Designing an antibody against a NifX family protein

How can an antibody grip a surface that is part glycine-rich loop and part helix? The loops offer histidines and exposed backbone, while the helices mix hydrophobic side chains with polar and charged ones. This site belongs to a putative Fe-Mo cluster-binding NifX family protein from Hyphomicrobiales, and the binder is an antibody Fv.

Target sequence, possibly a single domain: MNTLLAIPSKAPGGLDASPSAHFGHCDAFTLVALHDGKIENTSVVPVPEHSKGGCMVPVNLLASHGVTAIAAGGMGQRPLLGFLQVGIKPYFTGAHGSVAEVVSAFIAGGLQQFGQDSCCCGDDSH

Starting binder: VH: QVQLQQWGAGLLKPSETLSLTCAVYGGSLSGHQLSWIRQPPGKGLEWIGEINHRGHSNYNPSLKSRVTISVDTSKNQFSLKLSSVTAADTAVYYCARQHSADSMDDSENWGQGTLVTVSS VL: DVVMTQSPLSLPVTPGEPASISCRSSQSPVHENEVPDLDWYLQKPGQSPQLLIYLVSYRASGVPDRFSGSGSGTDFTLKISRVEAEDVGVYYCMQLLEDSNTFGQGTKVEIK

Structure prediction before any mutation:
């Protein structure tokens, strides 16, 4: 299974960087290519400082890089719907100290997908 | 129950500067786009510009040389200045607090509108 | 500059019947995977505009399900499945772009 996972990150990005709590105003996205639950490659996509605060800019940026999943601490309704429209699966990170820890939690299946609450069952152990 | 109230001078002479203020009650500015829109009498809506709580702004290219939008987070307010007004700037001016990129608060609220008339 | 063109500009309607308003953007999408960011507003007589539809097709909170939006590329449509008397007013589309937003000219909906 091939996944390109994006994590909003504080500068400079990468696996050792801190995740950003702010999807719409992060310094960069760390992109992690996963194959069969293993890290194949990492890269960093910087977010331009002068970008308008429009919600679709980061959605379209990540889609243009072939991102298939995003793990974020929170996001607004418009970017959430934008990600779903382009087929990027959104996950909630919770509290983690590094991008590497977020990635490990994602591989282990420990991150909750946005939109899996009461109407979609947020816990698949039922 | 976010409510916006706006105020400012409603009668100007040509060449003066239009100045309006919008206060947000019952909600935060943080993460939201804060906008000004105008409507000349009997005509359609025209987007003037927007600003976020950090002070980053975007303006309608046709107005950019004359417009400044500012935010004062300590007062939960944002403001509009439009310099060198003419009769063509006569309109109802609206402020709006629009969607957020970072929060599921998707509410959108508009001020009541302020008619600004530029005399001849 | 982006121009949003609405059609029709005036739409007399009979209550209980459907209505349709179109909106066309002068700016073509640059990339095929670009998410369109287009909103619809209603301004009822004597009122401030109110958001009806966002991101092409999503109803704002409290908006009745007789309102629906659709479209892609440069062409967008607002439909009212069964018009009610309270639906009269002027409808605007607005395209949200990276560094600016642009309203259409408006469509006045009124009862015949």
């Amino acid at each position: 299974m091939n996944t390109l996972l994006a994590i909003p990150s504080k500068a400079p990005g990468g696996l050792d960087a801190s995740p950003s709590a702010h999807f719409g105003h992060c310094d960069a996205f760390t992109l992690v290519a996963l194959h069969d639950g293993k890290i194949e490659n990492t890269s960093v996509v910087p977010v331009p400082e002068h970008s308008k605060g429009g919600c679709m800019v980061p959605v379209n940026l990540l889609a243009s890089h072939g991102v298939t999943a995003i793990a974020a601490g929170g996001m607004g309704q418009r970017p959430l719907l934008g990600f779903l429209q382009v087929g990027i699966k959104p996950y909630f990170t919770g509290a983690h100290g590094s991008v590497a820890e977020v990635v490990s939690a994602f591989i282990a299946g420990g991150l909750q997908q946005f939109g899996q609450d009461s109407c979609c069952c947020g816990d698949d152990s039922h | 129950q976010v409510q916006l109230q706006q105020w400012g001078a409603g009668l100007l002479k040509p060449s003066e500067t239009l100045s309006l203020t919008c206060a947000v009650y019952g909600g935060s500015l943080s993460g939201h786009q804060l906008s000004w829109i105008r409507q000349p009498p009997g005509k359609g809506l025209e987007w003037i510009g927007e600003i976020n709580h950090r002070g980053h702004s975007n303006y309608n290219p046709s107005l950019k040389s004359r417009v400044t939008i500012s935010v004062d987070t300590s007062k939960n307010q944002f403001s509009l200045k439009l310099s060198s007004v003419t009769a063509a700037d006569t309109a109802v001016y609206y402020c709006a607090r629009q969607h957020s990129a970072d929060s599921m608060d998707d509410s959108e609220n508009w001020g009541q509108g302020t008619l600004v008339t530029v005399s001849s | 500059d982006v121009v949003m063109t609405q059609s029709p500009l005036s739409l007399p309607v009979t209550p209980g019947e459907p209505a349709s308003i179109s909106c066309r953007s002068s700016q073509s999408p640059v990339h095929e995977n670009e998410v369109p960011d287009l909103d619809w507003y209603l301004q009822k007589p004597g009122q401030s505009p109110q958001l009806l539809i966002y991101l092409v097709s999503y109803r704002a909170s409290g908006v009745p399900d007789r309102f629906s939006g659709s479209g892609s590329g440069t062409d967008f449509t607002l439909k009212i499945s069964r018009v009610e008397a309270e639906d009269v007013g002027v409808y605007y589309c607005m395209q949200l772009l990276e560094d600016s937003n642009t309203f259409g000219q408006g469509t006045k909906v009124e009862i015949k």

Nothing here is measured in a lab: structures and outcomes alike are computed predictions. H: and L: mark the binder's heavy and light chains, each numbered sequentially, and residues without a prefix are the target's. Every candidate is made from the running best, initially the starting binder, and compared with it.

(1) How would you rate N to S at position H:52, Y to D at L:58 and D to S at L:99? H:N52 grazes H25, L:Y58 rests on L81, and L:D99 has no steady contact. Very harmful, most likely: no reliable pose is predicted. Replacing an aromatic ring with a charge beside a leucine is one plausible cause.

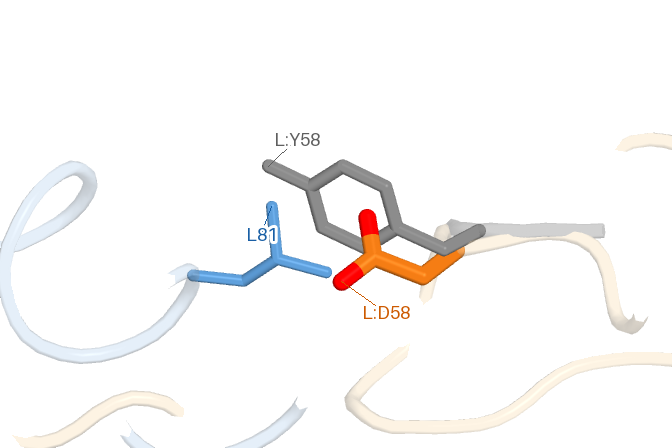
Y to D at L:58 near L81, overlaid on the earlier pose, with old side chains gray, new ones orange and target residues blue. Only one of the repeated predictions is pictured each time, with dashes for its possible hydrogen bonds; only those that persist from model to model count as bonds in the text.

(2) Do R to Q at position H:54, H to D at H:99 and D to M at L:39 hurt or help? H:R54 lies against H25, H:H99 against R78, and L:D39 forms a salt bridge with R78. They hurt predicted binding badly, leaving the placement uncertain. Methionine cannot keep that salt bridge, and a new aspartate nearby apparently does not rescue the combination.

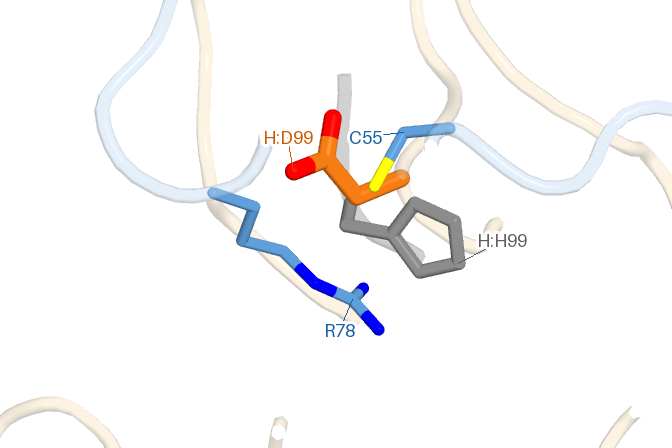
H to D at H:99, with C55 and R78.

(3) Are Q to K at position H:33, V to Y at L:35, L to Y at L:55 and N to E at L:101 favourable? H:Q33 brushes G53, and L:N101 has no steady partner. L:V35 meets M56 and hydrogen-bonds to N60 through its backbone, while L:L55 sits against M56, R78 and L81. Strongly unfavourable, by prediction, with no dependable pose. The tyrosines may crowd the helices around M56.

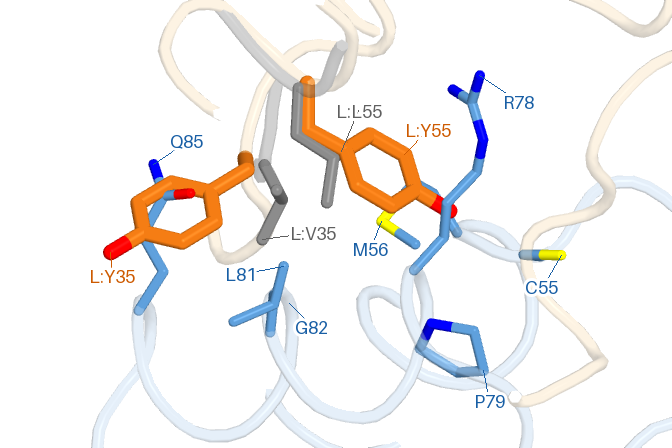
V to Y at L:35 and L to Y at L:55, overlaid on the earlier pose near M56, R78 and L81.

(4) If the budget covers only improved binders, do E to D at position L:34 and L to I at L:96 qualify? The old residues only skim N60 and R78, respectively. They qualify; predicted binding goes up, and this becomes the running best. L:D34 settles against N60, L:I96 lightly touches G54 and R78, and H:H99 gains a hydrogen bond to R78. The shorter acid may fit N60 better, though neither edit is tested alone.

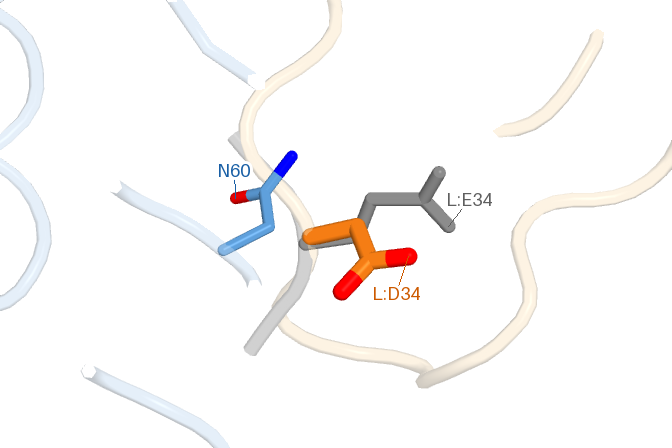
E to D at L:34, with N60.

(5) What rating suits E to T at position H:50, D to N at H:102, Y to G at L:54 and S to V at L:100? H:D102 touches H22 and hydrogen-bonds to the backbone of F23 and G24. Framework residue L:Y54 covers R78 and L81, and the others lack steady contacts. Very harmful, the prediction says. H:N102 loses the F23 bond, L:G54 barely reaches R78, and L:E98 leaves S51 and V57. Weaker backbone bonding and a missing ring could both contribute.

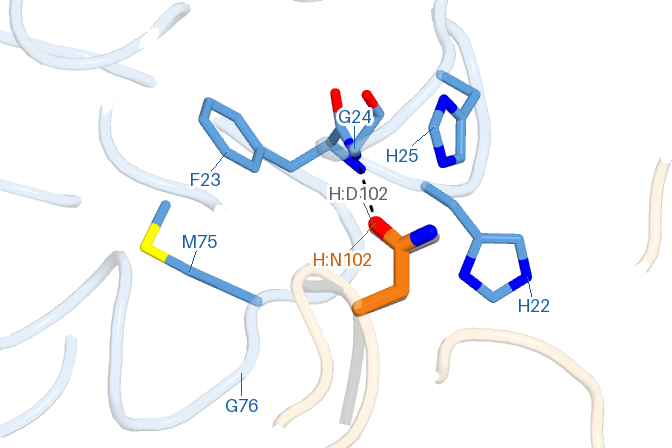
D to N at H:102, with H22, F23, G24 and H25.

(6) Is binding helped or hurt by A to L at position H:101, D to G at H:106 and S to P at L:100? H:A101 fits against F23 and C55, with a backbone hydrogen bond to G76. H:D106 leans on Q77, and L:S100 has no steady contact. The expected effect is a large loss. H:L101 additionally reaches G24, P58 and P79, but H:G106 nearly lets go of Q77, H:D102 loses its F23 bond, and L:E98 leaves S51 and V57. Extra bulk or the proline may displace neighbouring loops.

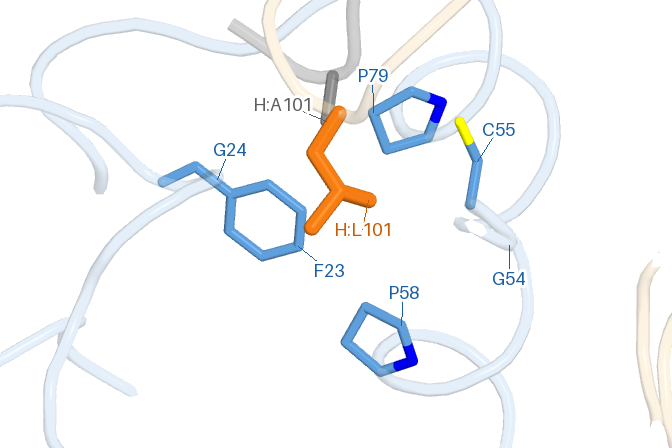
A to L at H:101, with F23, G24, C55, P58 and P79.

(7) Favourable or unfavourable: E to L at position H:50, H to L at H:99 and L to A at L:97? H:E50 has no steady partner, H:H99 hydrogen-bonds to R78, and L:L97 grazes G54. Unfavourable, as modelled. H:L99 still touches R78 but cannot hydrogen-bond through its side chain, and H:A101 loses its bond to G76. These losses seem to outweigh a new bond from H:Q33 to the G53 backbone.

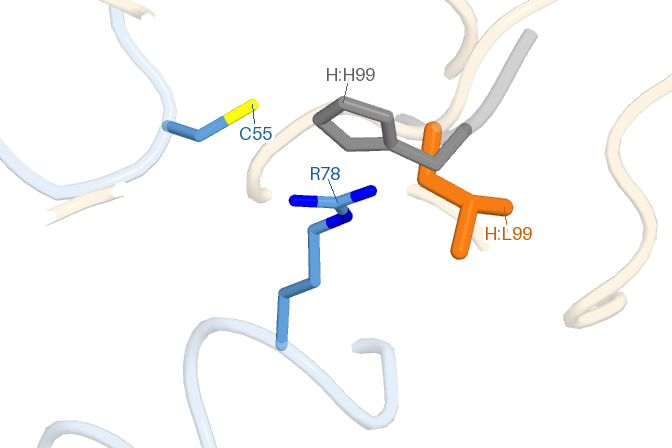
H to L at H:99, with C55 and R78.

(8) Do H to Q at position H:99 and A to H at H:101 earn a place among improved binders? The histidine hydrogen-bonds to R78, while the alanine touches F23 and C55 and bonds to G76. They don't; predicted binding goes down. Both bonds survive, and H:H101 adds G24 and G53, so the contacts do not explain the drop. The ring may be awkward in this space.

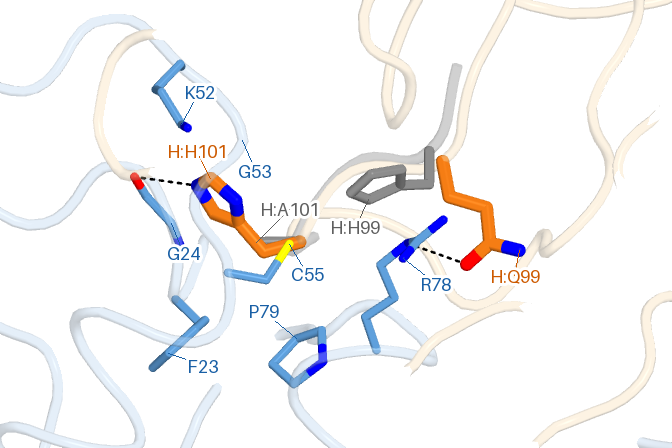
A to H at H:101 and H to Q at H:99, with F23, G24, G53, C55 and R78.

(9) How do R to T at position H:54, A to E at H:101 and L to Y at L:55 rate? H:R54 now hydrogen-bonds to H22, H:A101 lies by F23, C55 and G76, and L:L55 contacts M56 and L81. Most likely very harmful, with no convincing pose predicted. Burying a glutamate could be costly, as could losing the arginine's reach or enlarging the leucine.

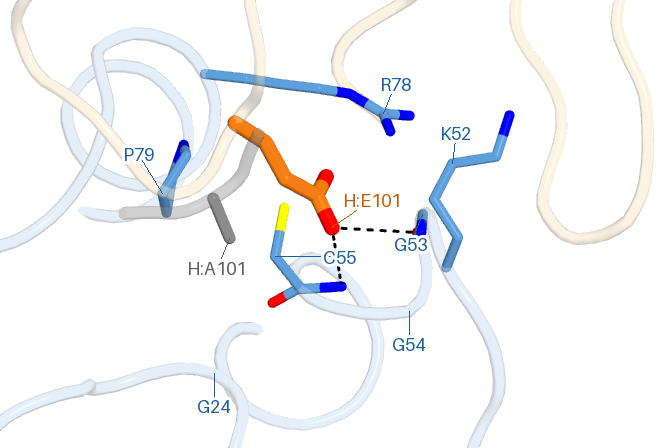
A to E at H:101, with G24, C55, R78 and P79.

(10) Would V to S at position L:35, D to R at L:37, L to W at L:97 and N to Q at L:101 help or hurt? L:V35 contacts M56, N60 and Q85, and L:D37 touches M56 and pairs with R78. L:L97 brushes G54, and L:N101 has no steady contact. They are predicted to hurt greatly, and no pose is trustworthy. An arginine facing R78 may be repelled, and serine gives up hydrophobic packing.

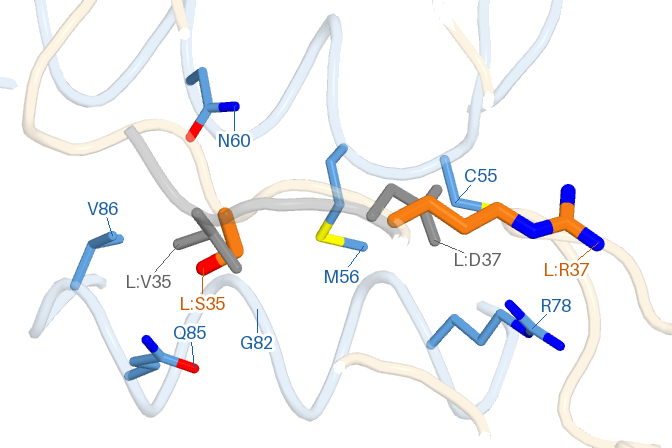
V to S at L:35 and D to R at L:37, overlaid on the earlier pose near M56, N60 and R78.

(11) Is it favourable to make G to H at position H:31, N to D at H:52, H to D at H:53 and H to Q at H:99? H:G31 and H:H53 lack steady contacts, H:N52 skims H25, and H:H99 bonds to R78. Favourable, in the prediction, and this is the new running best. H:H31 meets H22, both aspartates graze H25, and H:Q99 keeps the R78 bond. H:R54 gains a hydrogen bond to H25, and H:S103 a backbone bond with Q77. Fuller engagement of the histidine loop may be the reason. Since H:Q99 also appears in candidate 8, it does not guarantee a gain.

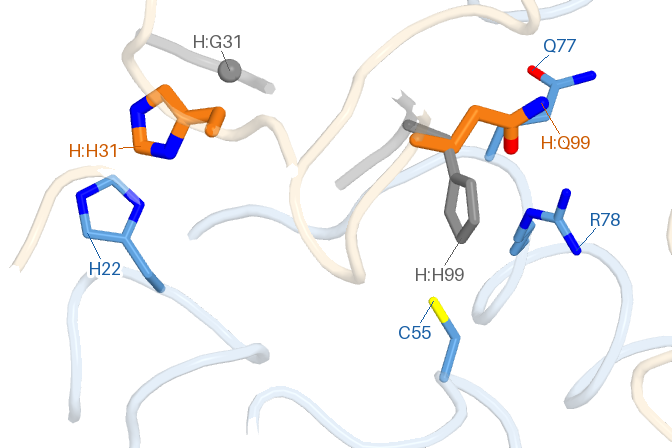
H to Q at H:99 and G to H at H:31, with H22, Q77 and R78.

(12) With room only for better binders, would you keep Y to F at position L:54, I to M at L:96 and D to E at L:99? L:Y54 hydrogen-bonds to Q77 and covers R78 and L81. L:I96 skims K52 through G54 and R78, and L:D99 has no steady partner. No; predicted binding is about flat, so the running best stays. L:F54 keeps the packing without the hydrogen bond, L:M96 makes only light contact, L:E99 reaches H50, and H:Q99 bonds to Q77. The ring may matter more than its hydroxyl.

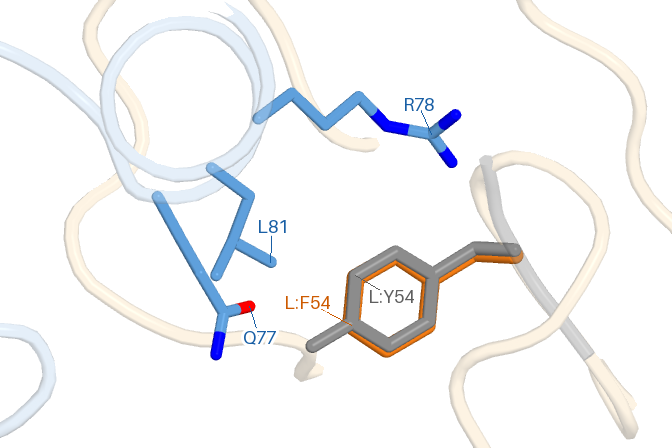
Y to F at L:54, with Q77, R78 and L81.

(13) How would you judge L to W at position H:34, D to G at L:37 and I to N at L:96? H:L34 has no steady contact. L:D37 pairs with R78, touches M56 and bonds to the C55 backbone, while L:I96 skims K52 through G54 and R78. Beneficial, most likely, and this becomes the running best. L:G37 gives up the salt bridge and backbone bond, but L:N96 nestles against C55 and hydrogen-bonds to R78. H:W34 stays off the target, and H:W47 gains contact with K52. The asparagine may take over the aspartate's role, perhaps using space the glycine frees.

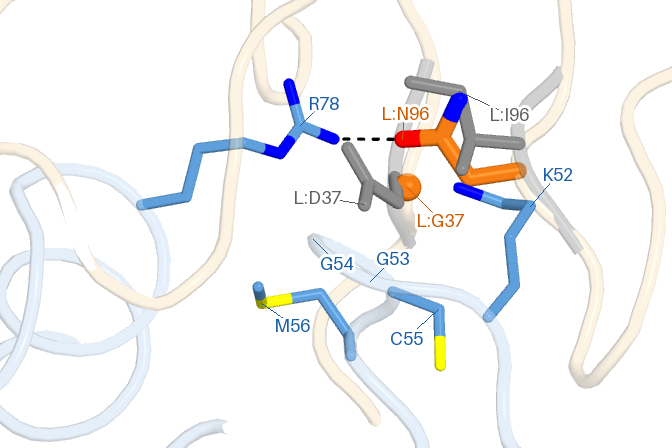
I to N at L:96 and D to G at L:37, with C55, M56 and R78.

(14) Do D to E at position H:102, D to S at H:106, Y to W at L:54 and E to D at L:98 hurt or help? H:D102 contacts H22 and the G24 backbone, H:D106 brushes Q77, and L:Y54 rests on L81. L:E98 touches V57 and shares a backbone bond with K52. They hurt severely in the prediction, which yields no reliable pose. Even edits that keep charge or aromatic character alter reach, and that may matter here.

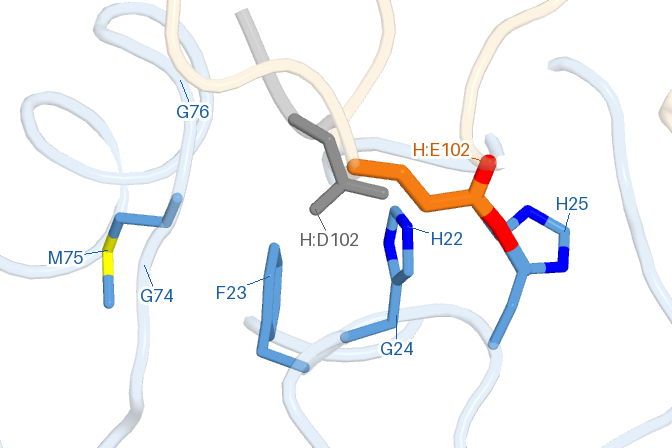
D to E at H:102, with H22, F23, G24 and H25.

(15) Are S to H at position H:103 and V to H at L:35 favourable or unfavourable? H:S103 makes a backbone bond with Q77, and L:V35 sits among M56, G82 and Q85 while bonding to N60. Highly unfavourable, as computed, with the placement left uncertain. Either ring could push its backbone out of hydrogen-bonding range.

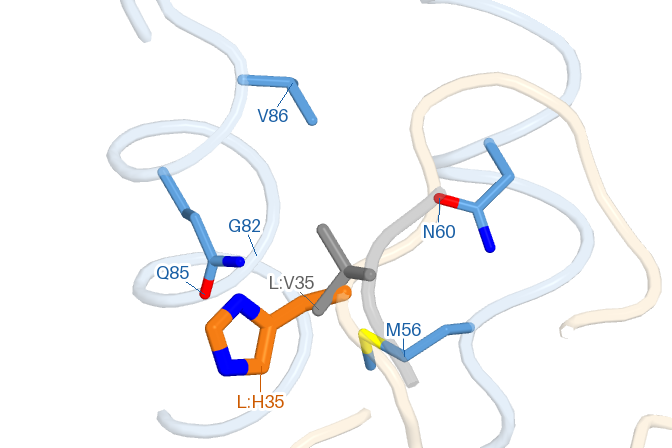
V to H at L:35, overlaid on the earlier pose near M56, N60, G82 and Q85.

(16) Do D to Y at position L:34, Y to S at L:54 and L to E at L:55 qualify as an improvement? L:D34 touches N60, L:Y54 touches L81, and L:L55 spans M56, R78 and L81. They don't; predicted binding falls sharply. L:Y34 keeps N60, but L:S54 and L:E55 both leave L81 while contacting R78. The backbone bonds to G76 and Q77 also disappear. Polar replacements probably serve this hydrophobic patch poorly.

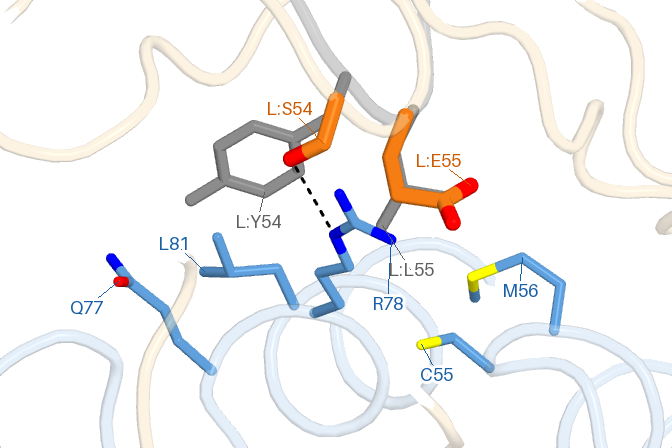
L to E at L:55 and Y to S at L:54, with M56, R78 and L81.

(17) What rating fits S to E at position H:100, D to N at L:34 and L to Y at L:55? H:S100 grazes G54, R78 and P79, L:D34 meets N60, and L:L55 spans M56, R78 and L81. Very harmful, most likely, with no dependable pose predicted. Tyrosine at L:55 accompanies the same result in candidates 3 and 9, which suggests crowding, although it is never tested alone.

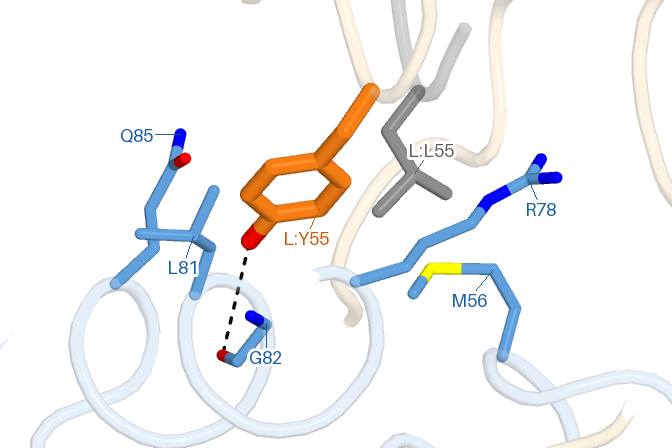
L to Y at L:55, with M56, R78, L81, G82 and Q85.

The overall best is candidate 13, which also carries edits from candidates 4 and 11. It is predicted to bind far better than the start, with a confidently modelled interface.

Final binder: VH: QVQLQQWGAGLLKPSETLSLTCAVYGGSLSHHQWSWIRQPPGKGLEWIGEIDDRGHSNYNPSLKSRVTISVDTSKNQFSLKLSSVTAADTAVYYCARQQSADSMDDSENWGQGTLVTVSS VL: DVVMTQSPLSLPVTPGEPASISCRSSQSPVHENDVPGLDWYLQKPGQSPQLLIYLVSYRASGVPDRFSGSGSGTDFTLKISRVEAEDVGVYYCMQNLEDSNTFGQGTKVEIK

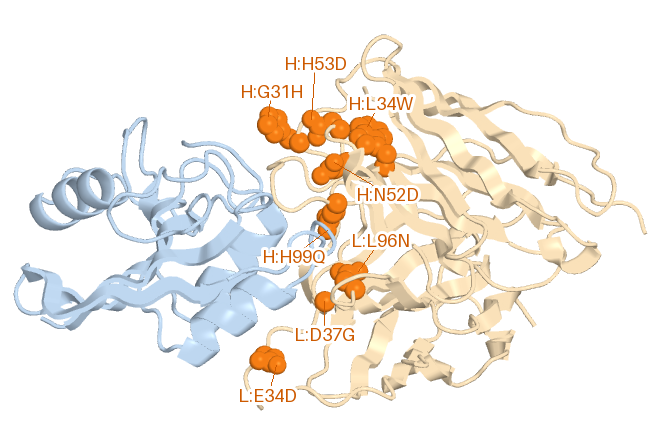
The whole final complex, with the target pale blue, the binder pale orange and side chains that differ from the start as orange spheres.

What does this target want? Because the edits come in groups, preferences at single positions remain inferences. Around R78, the predictions favour an acid at L:D39 and neutral hydrogen-bonding partners at H:Q99 and L:N96. With that asparagine present, glycine can replace the acid at L:37.

On the helical patch around M56 and L81, they favour compact hydrophobic side chains at L:V35 and L:L55, aromatic rings at L:54 and L:58, and a short acid at L:34 beside N60.

Along the loops, they favour small H:A101 and H:S103, whose backbones bond to G76 and Q77, and H:D102 to engage the G24 backbone. H:H31 and H:R54 meet H22 and H25, while H:W47, H:E50, L:E98 and L:N101 surround K52.

The predictions argue against larger side chains at H:101, rings at L:35 and L:55, polar replacements over L81, and a positive charge facing R78.